The surface that this antibody Fv covers on its target, a YCII-related domain-containing protein from Deinococcus, is formed mainly by helices and the loops beside them, and it mixes hydrophobic patches with polar side chains. Every structure and every effect on binding described here comes from prediction rather than measurement.

Target sequence: MSQHFVIHYVPGPAWLPNHPVFEQPLQPHLAYITQLHHQGVVLAGGPYTDNSGGLVILQPTTREAAQMVILNDPAIIPGIMTASANPWYSVFNGLPQAVNAKRRLGLEAGVAE

Starting design: VH: EVQLQQSGAELVRPGALVKLSCKASGFPIEVAQIHWVKQRPEQGLELIGWIFPAFGRTIYDPKFQDKASITADTSSNTAYLQLSSLTSEDTAVYYCAREIKMALDYWGQGTTLTVSS VL: DIKMTQSPSSMSASLGESVTITCKASRDIYNLLSWYQQKPWKSPKTLIYYADFLDDGVPSRFSGSGSGQDYSLTISSLESDDTATYYCLQSYGELATFGSGTKLELK

The predicted pose of the binder on its target:
């Protein structure tokens, strides 16, 4: 059965305490999510502004495929974050364009998270 | 148990077309990124491209864009590599591999293709 | 379109010695690099992923290091079983690319 999944990211054992998400060693994770967004796998995503983690929304897929996205995530591999996936029904969908969020987070020509 | 079982050796003539198979067991192929890798005799490894069936994505190295066609059949749990307009340069061992942890950690045994002139 | 420059192309070393193989990427690949060992007529085997994580069952005398564009595989205390060809692979780009390989022989 195919449905949207939300991947929830939270700080893991290798997260730098008392540092904002921007200062975590997450460049490989950003590259990974950027590629998935370019491929249409990631529909939306970004960090929580209180530095407590972030989320990613996937195109419709299976739980097994969503778990493979987590398994291959460079944020998970070294333990900077941990993640889980929940099936999700998109009832409301009206996010604005993410251009200003990219600039605030220092992401130029890249993609929002 | 995860396995990638590839089809047997092929001996073909120049100009022909061949379709190599890679059957997965232990996982549904649609949830995997399956890569195809070429290795010419006494040469290194060369990625041809990959398929991720669950998301409808297929990517090719530009060098192989007009040579290779990668597909998957989820009902038979099998990925395929089709090679066309064969020449002696296509004589190689062809591997399929599954990506895990951003690495190719599960490999098929390889299929030897010989293009005789 | 990321080019990997692997060196040396071949080397000989004695039992018990330490050797280092290098790969340089044409751009920053953010530690998305893996190392493989291939013995004759066998499929490659993963040694290292994410630049410096040892794959399950791989002896600790193998280690990876590096960041940015520059990465290394070090094999300490060489054993006869280490005779093989070694490859790096970058996985940052949509299309992964291999280094050209390093053939290691023991004297």
């Amino acid at each position: 059965m195919s449905q949207h999944f939300v991947i929830h990211y939270v700080p893991g054992p290798a997260w730098l305490p008392n540092h904002p998400v921007f200062e975590q060693p997450l460049q490989p994770h950003l590259a990974y999510i950027t590629q998935l967004h370019h491929q249409g796998v990631v529909l939306a995503g970004g960090p929580y502004t209180d530095n407590s983690g972030g989320l990613v929304i996937l195109q419709p897929t299976t739980r097994e495929a969503a778990q493979m996205v987590i398994l291959n995530d460079p944020a998970i591999i070294p333990g900077i974050m941990t993640a889980s996936a929940n099936p999700w029904y998109s009832v409301f969908n009206g996010l604005p364009q993410a251009v200003n969020a990219k600039r605030r987070l220092g992401l130029e020509a890249g993609v929002a998270e | 148990e995860v396995q990638l079982q590839q089809s047997g050796a092929e001996l073909v003539r120049p100009g022909a077309l061949v379709k190599l198979s890679c059957k997965a067991s232990g996982f549904p192929i649609e949830v995997a990124q399956i890569h195809w890798v070429k290795q010419r005799p006494e040469q290194g490894l060369e990625l041809i491209g990959w398929i991720f069936p669950a998301f409808g994505r297929t990517i090719y190295d530009p060098k192989f864009q007009d040579k290779a066609s990668i597909t998957a059949d989820t009902s038979s749990n099998t990925a395929y590599l089709q090679l066309s307009s064969l020449t002696s340069e296509d004589t190689a061992v062809y591997y399929c591999a599954r990506e895990i942890k951003m690495a190719l950690d599960y490999w098929g045994q390889g299929t030897t293709l010989t293009v005789s002139s | 379109d990321i080019k990997m420059t692997q060196s040396p192309s071949s080397m000989s070393a004695s039992l018990g010695e330490s050797v280092t193989i290098t790969c340089k990427a044409s751009r920053d690949i953010y530690n998305l690099l893996s190392w493989y060992q291939q013995k004759p007529w066998k499929s490659p085997k993963t040694l290292i992923y994410y630049a410096d994580f040892l794959d399950d069952g791989v002896p600790s005398r193998f280690s990876g290091s590096g960041s940015g564009q520059d990465y290394s595989l070090t094999i300490s205390s060489l054993e006869s079983d280490d005779t093989a060809t070694y490859y790096c692979l970058q996985s940052y780009g949509e299309l992964a690319t291999f280094g050209s390989g390093t053939k290691l022989e023991l004297k």

Binder residues are labelled heavy or light and numbered sequentially along each chain; unlabelled residues belong to the target. Initially, heavy F55 lies among V41, Q59, T61, A65 and V69, heavy M102 rests against Y32, and light Y50 and light F53 cover I77 and P78. Each mutant is built on and compared with the reference, the best design so far.

## Heavy V31L

If heavy V31L is applied, predicted binding stays about flat. In CDR-H1, leucine keeps valine's contacts with E64 and A65 and also reaches M68. Contacts lapse elsewhere, including the hydrogen bond from light E94 to H38, perhaps cancelling any benefit. Valine stays.

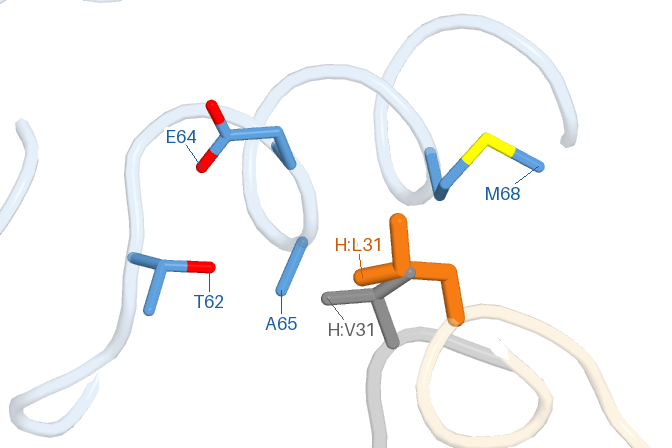
Heavy V31L near E64, A65 and M68, with the old side chain gray, the new one orange and target residues blue. The close-ups each come from a single predicted structure, whose polar contacts are dashed; some don't hold up in repeat predictions, and the text doesn't count them.

## Heavy F55W

Heavy F55W signals a predicted loss of affinity. Phenylalanine in CDR-H2 fits among V41, Q59, T61, A65 and V69, whereas the tryptophan mutant cannot be placed reliably. The larger ring may not fit, and it is dropped.

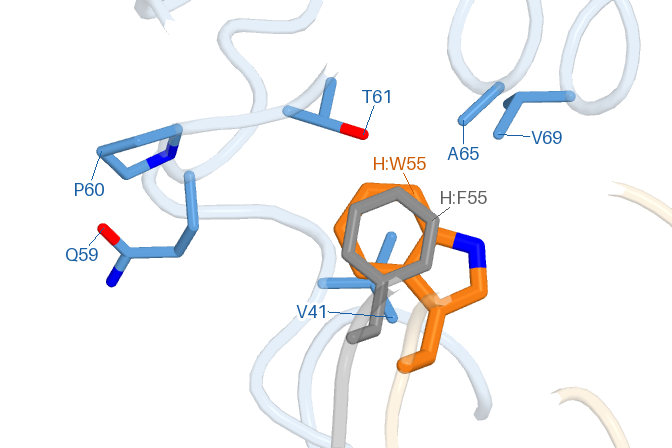
Heavy F55W with V41, Q59, T61, A65 and V69.

## Heavy F55Y

Following heavy F55Y, the binder is predicted to bind far more weakly. Its position on the target becomes uncertain. Tyrosine adds only a hydroxyl, which may lack room or a hydrogen-bond partner near V41 and V69. Phenylalanine stays.

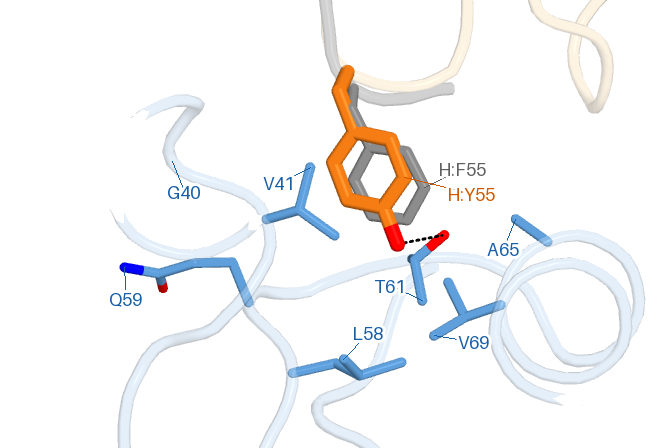
Heavy F55Y with V41, L58, Q59, T61 and V69.

## Light F53T

The light F53T form is expected to grip the target less tightly. The CDR-L2 phenylalanine covers I77 and P78, and no dependable arrangement emerges without it. Small, polar threonine probably cannot replace that hydrophobic surface, and it is rejected.

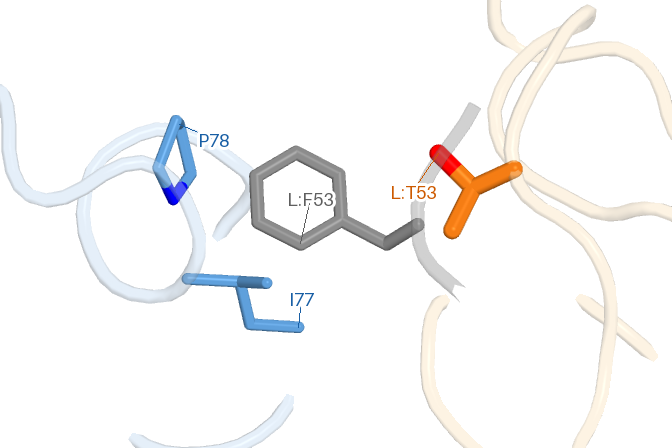
Light F53T beside I77 and P78.

## Heavy A54L

Heavy A54L, in CDR-H2, strongly disfavors predicted binding. Alanine only grazes Q59, T61 and A65, and the leucine mutant has no trustworthy placement. The slight contact may reflect a gap too narrow for a branched side chain, so alanine remains.

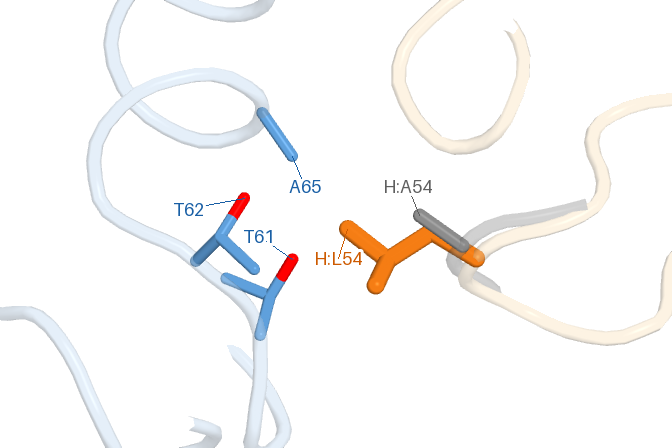
Heavy A54L laid onto the earlier design's pose, near T61, T62 and A65.

## Light Y50E

If light Y50E is introduced, predicted binding goes up. Tyrosine touches P28, I77 and P78; glutamate keeps only P28, and the binder shifts. Heavy F52 now meets V41, heavy F55 exchanges A65 for L58, and the heavy A54 backbone hydrogen-bonds to T61, while heavy I100 leaves M68 and light Y30 leaves Q27. The gain plausibly comes from this reseating of CDR-H2 more than from the charge. The mutant becomes the reference.

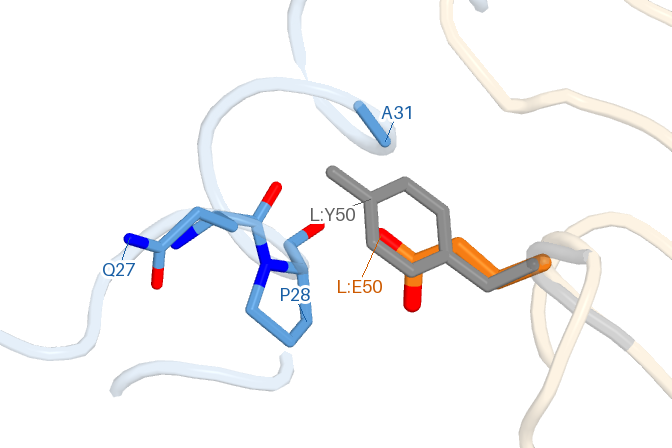
Light Y50E near Q27, P28 and A31, with the old binder laid onto the new pose.

## Heavy F55Y

For heavy F55Y on this reference, a large affinity loss is predicted. Phenylalanine now lies among V41, L58, Q59, T61 and V69, and tyrosine again leaves the complex ill defined. The shift apparently makes the hydroxyl no more welcome, and it is discarded.

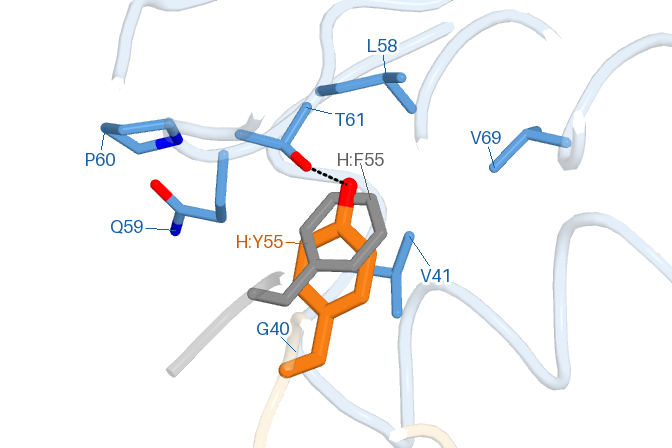
Heavy F55Y with V41, L58, Q59, T61 and V69.

## Light S91G+E94K

Following light S91G+E94K, the modelled binder binds more strongly. In CDR-L3, light G91 hydrogen-bonds to Q35 through its backbone, replacing the bond made by serine. Light K94, like the glutamate before it, only skims H38 and Q39. Glycine may let the loop settle closer, or the reversed charge may help, but the effects cannot be separated. Both are carried forward.

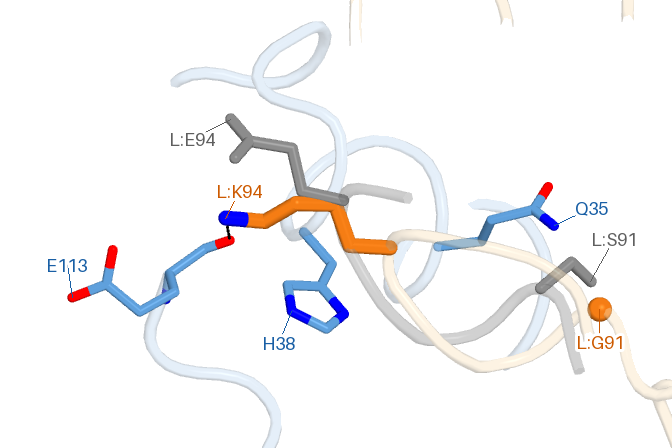
Light S91G+E94K near Q35, H38 and E113.

## Heavy I100E + light G93D

The heavy I100E + light G93D form is predicted to hold the target less tightly. Heavy position 100, in CDR-H3, brushes N72 before and after, and light D93 gains a faint contact with H38. Both add negative charge without an evident partner, though this mutant alone cannot apportion the loss. Neither is kept.

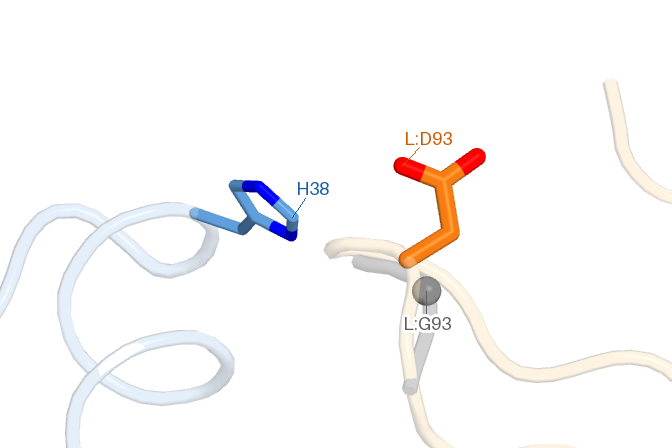
Light G93D beside H38.

## Heavy I100E

Heavy I100E alone strongly disfavors computed binding. The marginal contact with N72 disappears, although light Y30 gains contact with L107 and a hydrogen bond to the E108 backbone. These changes explain the loss poorly; isoleucine may support the shape of CDR-H3. The glutamate seems sufficient to account for the preceding decline, which light G93D may even have softened. Isoleucine stays.

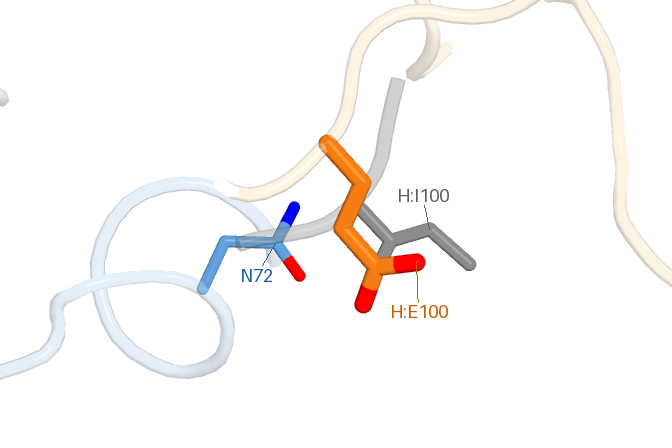
Heavy I100E beside N72.

## Heavy E99Q

If heavy E99Q is applied, binding is expected to rise. The CDR-H3 glutamate hardly reaches Q35 and Q39, whereas glutamine hydrogen-bonds to both. An amide can donate as well as accept hydrogen bonds and is cheaper to bury than a carboxylate, which probably suits these neutral partners. Light L32 also gains T34, and light E50 settles against P28 and A31. This mutant is the new reference.

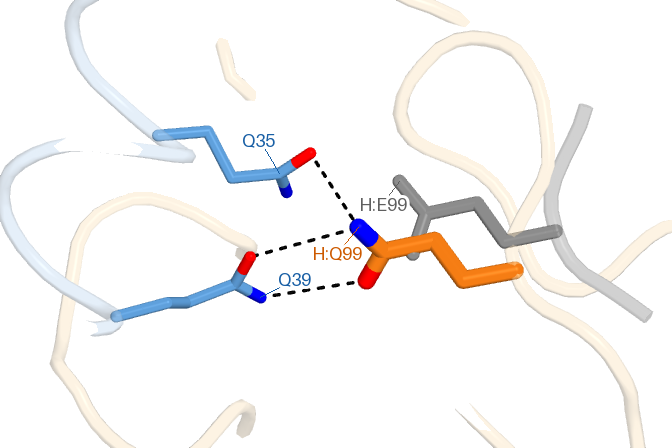
Heavy E99Q with Q35 and Q39.

## Heavy F55Y

With heavy Q99 in place, heavy F55Y points to a large predicted loss of affinity. The phenylalanine's seat among V41, L58, Q59, T61 and V69 again gives way to an unresolved complex. The same result on each background suggests a local intolerance, and phenylalanine is retained.

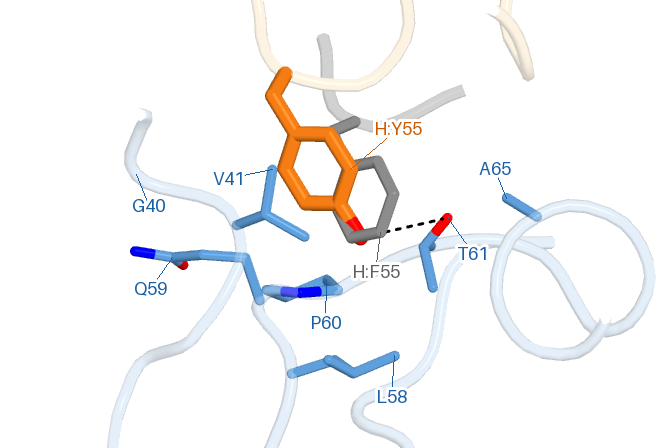
Heavy F55Y with V41, L58, Q59, T61 and A65.

## Light E50Y

Following light E50Y, the binder is predicted to bind more strongly. The restored tyrosine takes over glutamate's contacts with P28 and A31 without returning to I77 and P78, while light L32 loses T34. A ring probably covers proline and alanine better than a carboxylate does. Since the opposite exchange helped earlier, the preference appears to depend on the pose and the intervening mutations. The reversion joins the reference.

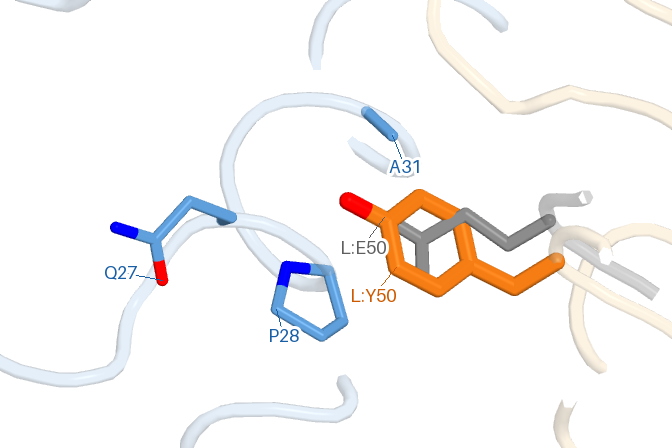
Light E50Y near Q27, P28 and A31.

## Heavy V31D + light Y30E

The heavy V31D + light Y30E form is modelled as gripping the target about as tightly as the reference. Heavy D31 keeps E64 and M68 but loses A65. In CDR-L1, light E30 trades tyrosine's contact with E108 for a salt bridge to the target's K102. That bridge may offset placing an acid near E64, or each change may be neutral. Neither is adopted.

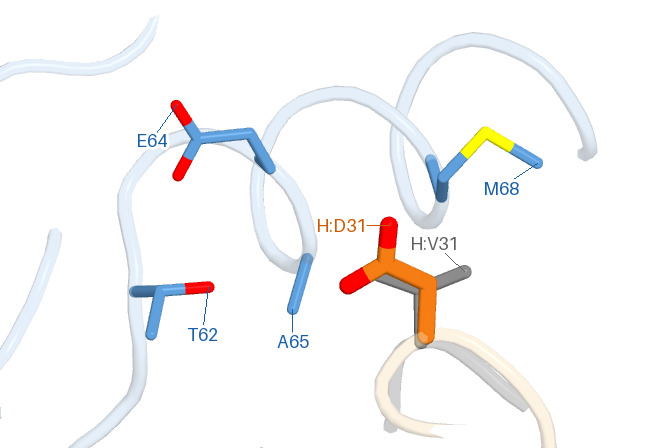
Heavy V31D near E64, A65 and M68.

## Heavy K101S

Heavy K101S, in CDR-H3, has a roughly neutral influence on predicted binding. Lysine scarcely contacts N72, while serine hydrogen-bonds to its backbone. The new bond may merely replace one to water, and the reference is unchanged.

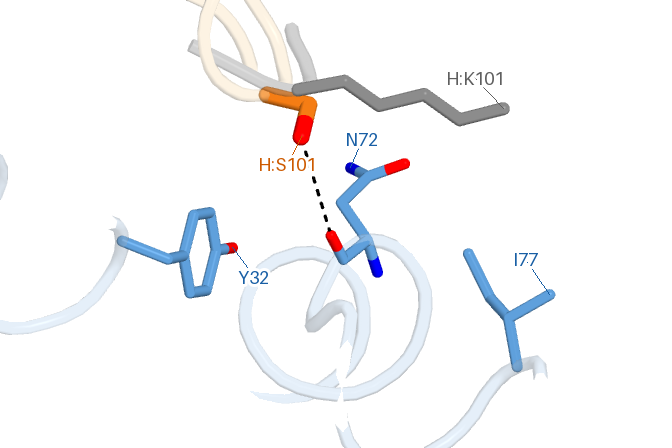
Heavy K101S near Y32, N72 and I77.

## Heavy M102L

If heavy M102L is made, computed binding falls sharply. The CDR-H3 methionine lies against A31 and Y32, but leucine keeps only Y32. Both are hydrophobic, so shape is the likely cause: a flexible, unbranched chain can follow the helix where a branched one cannot. Methionine stays.

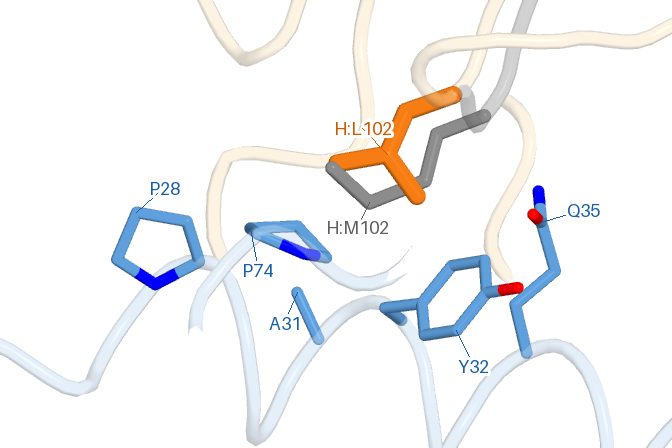
Heavy M102L with P28, A31, Y32 and Q35.

## Heavy P28Y

For heavy P28Y, the prediction is a large affinity loss. Neither side chain at this CDR-H1 position steadily touches the target. Elsewhere, heavy Q99 loses its bond to Q35, heavy M102 leaves A31 and light L32 leaves Q35. New contacts, including heavy K101 with I77 and light Y50 with the N72 backbone, apparently do not compensate. Proline may hold the loop in a shape that seats the rest of the interface, and it is kept.

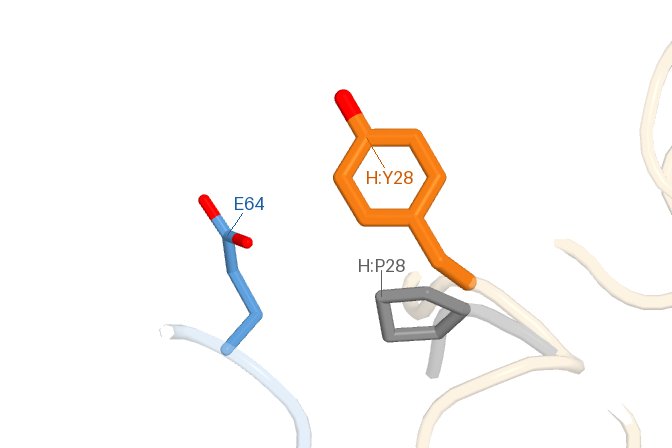
Heavy P28Y with E64.

## The resulting design

The best design is the reference established by light E50Y. It differs from the start by heavy E99Q and light S91G+E94K, and it is predicted to bind far better, with a confidently modelled interface.

Final design: VH: EVQLQQSGAELVRPGALVKLSCKASGFPIEVAQIHWVKQRPEQGLELIGWIFPAFGRTIYDPKFQDKASITADTSSNTAYLQLSSLTSEDTAVYYCARQIKMALDYWGQGTTLTVSS VL: DIKMTQSPSSMSASLGESVTITCKASRDIYNLLSWYQQKPWKSPKTLIYYADFLDDGVPSRFSGSGSGQDYSLTISSLESDDTATYYCLQGYGKLATFGSGTKLELK

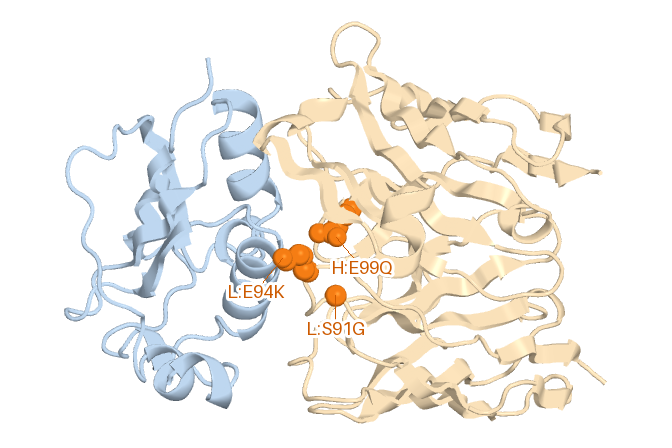
The whole final complex, with the target pale blue, the binder pale orange and side chains that differ from the start as orange spheres.

The predictions favor a binder that follows the target helix bearing A31, Q35 and Q39. This helix takes a neutral amide at heavy 99, flexible methionine at heavy 102 against A31 and Y32, and, in the final pose, tyrosine at light 50 over P28 and A31. Backbone hydrogen bonds run from light G91 to Q35 and from light Y92 to H38, with light G91 and light K94 supported only as a pair. The neighboring patch of V41, L58, Q59 and T61 favors phenylalanine at heavy 55 beside a small residue at heavy 54.

Heavy 31 and heavy 101 tolerate the changes tried, without predicted gain. The models argue against tyrosine or tryptophan at heavy 55, leucine at heavy 54 or 102, glutamate at heavy 100, tyrosine in place of heavy P28 and, at least in the starting pose, threonine in place of light F53.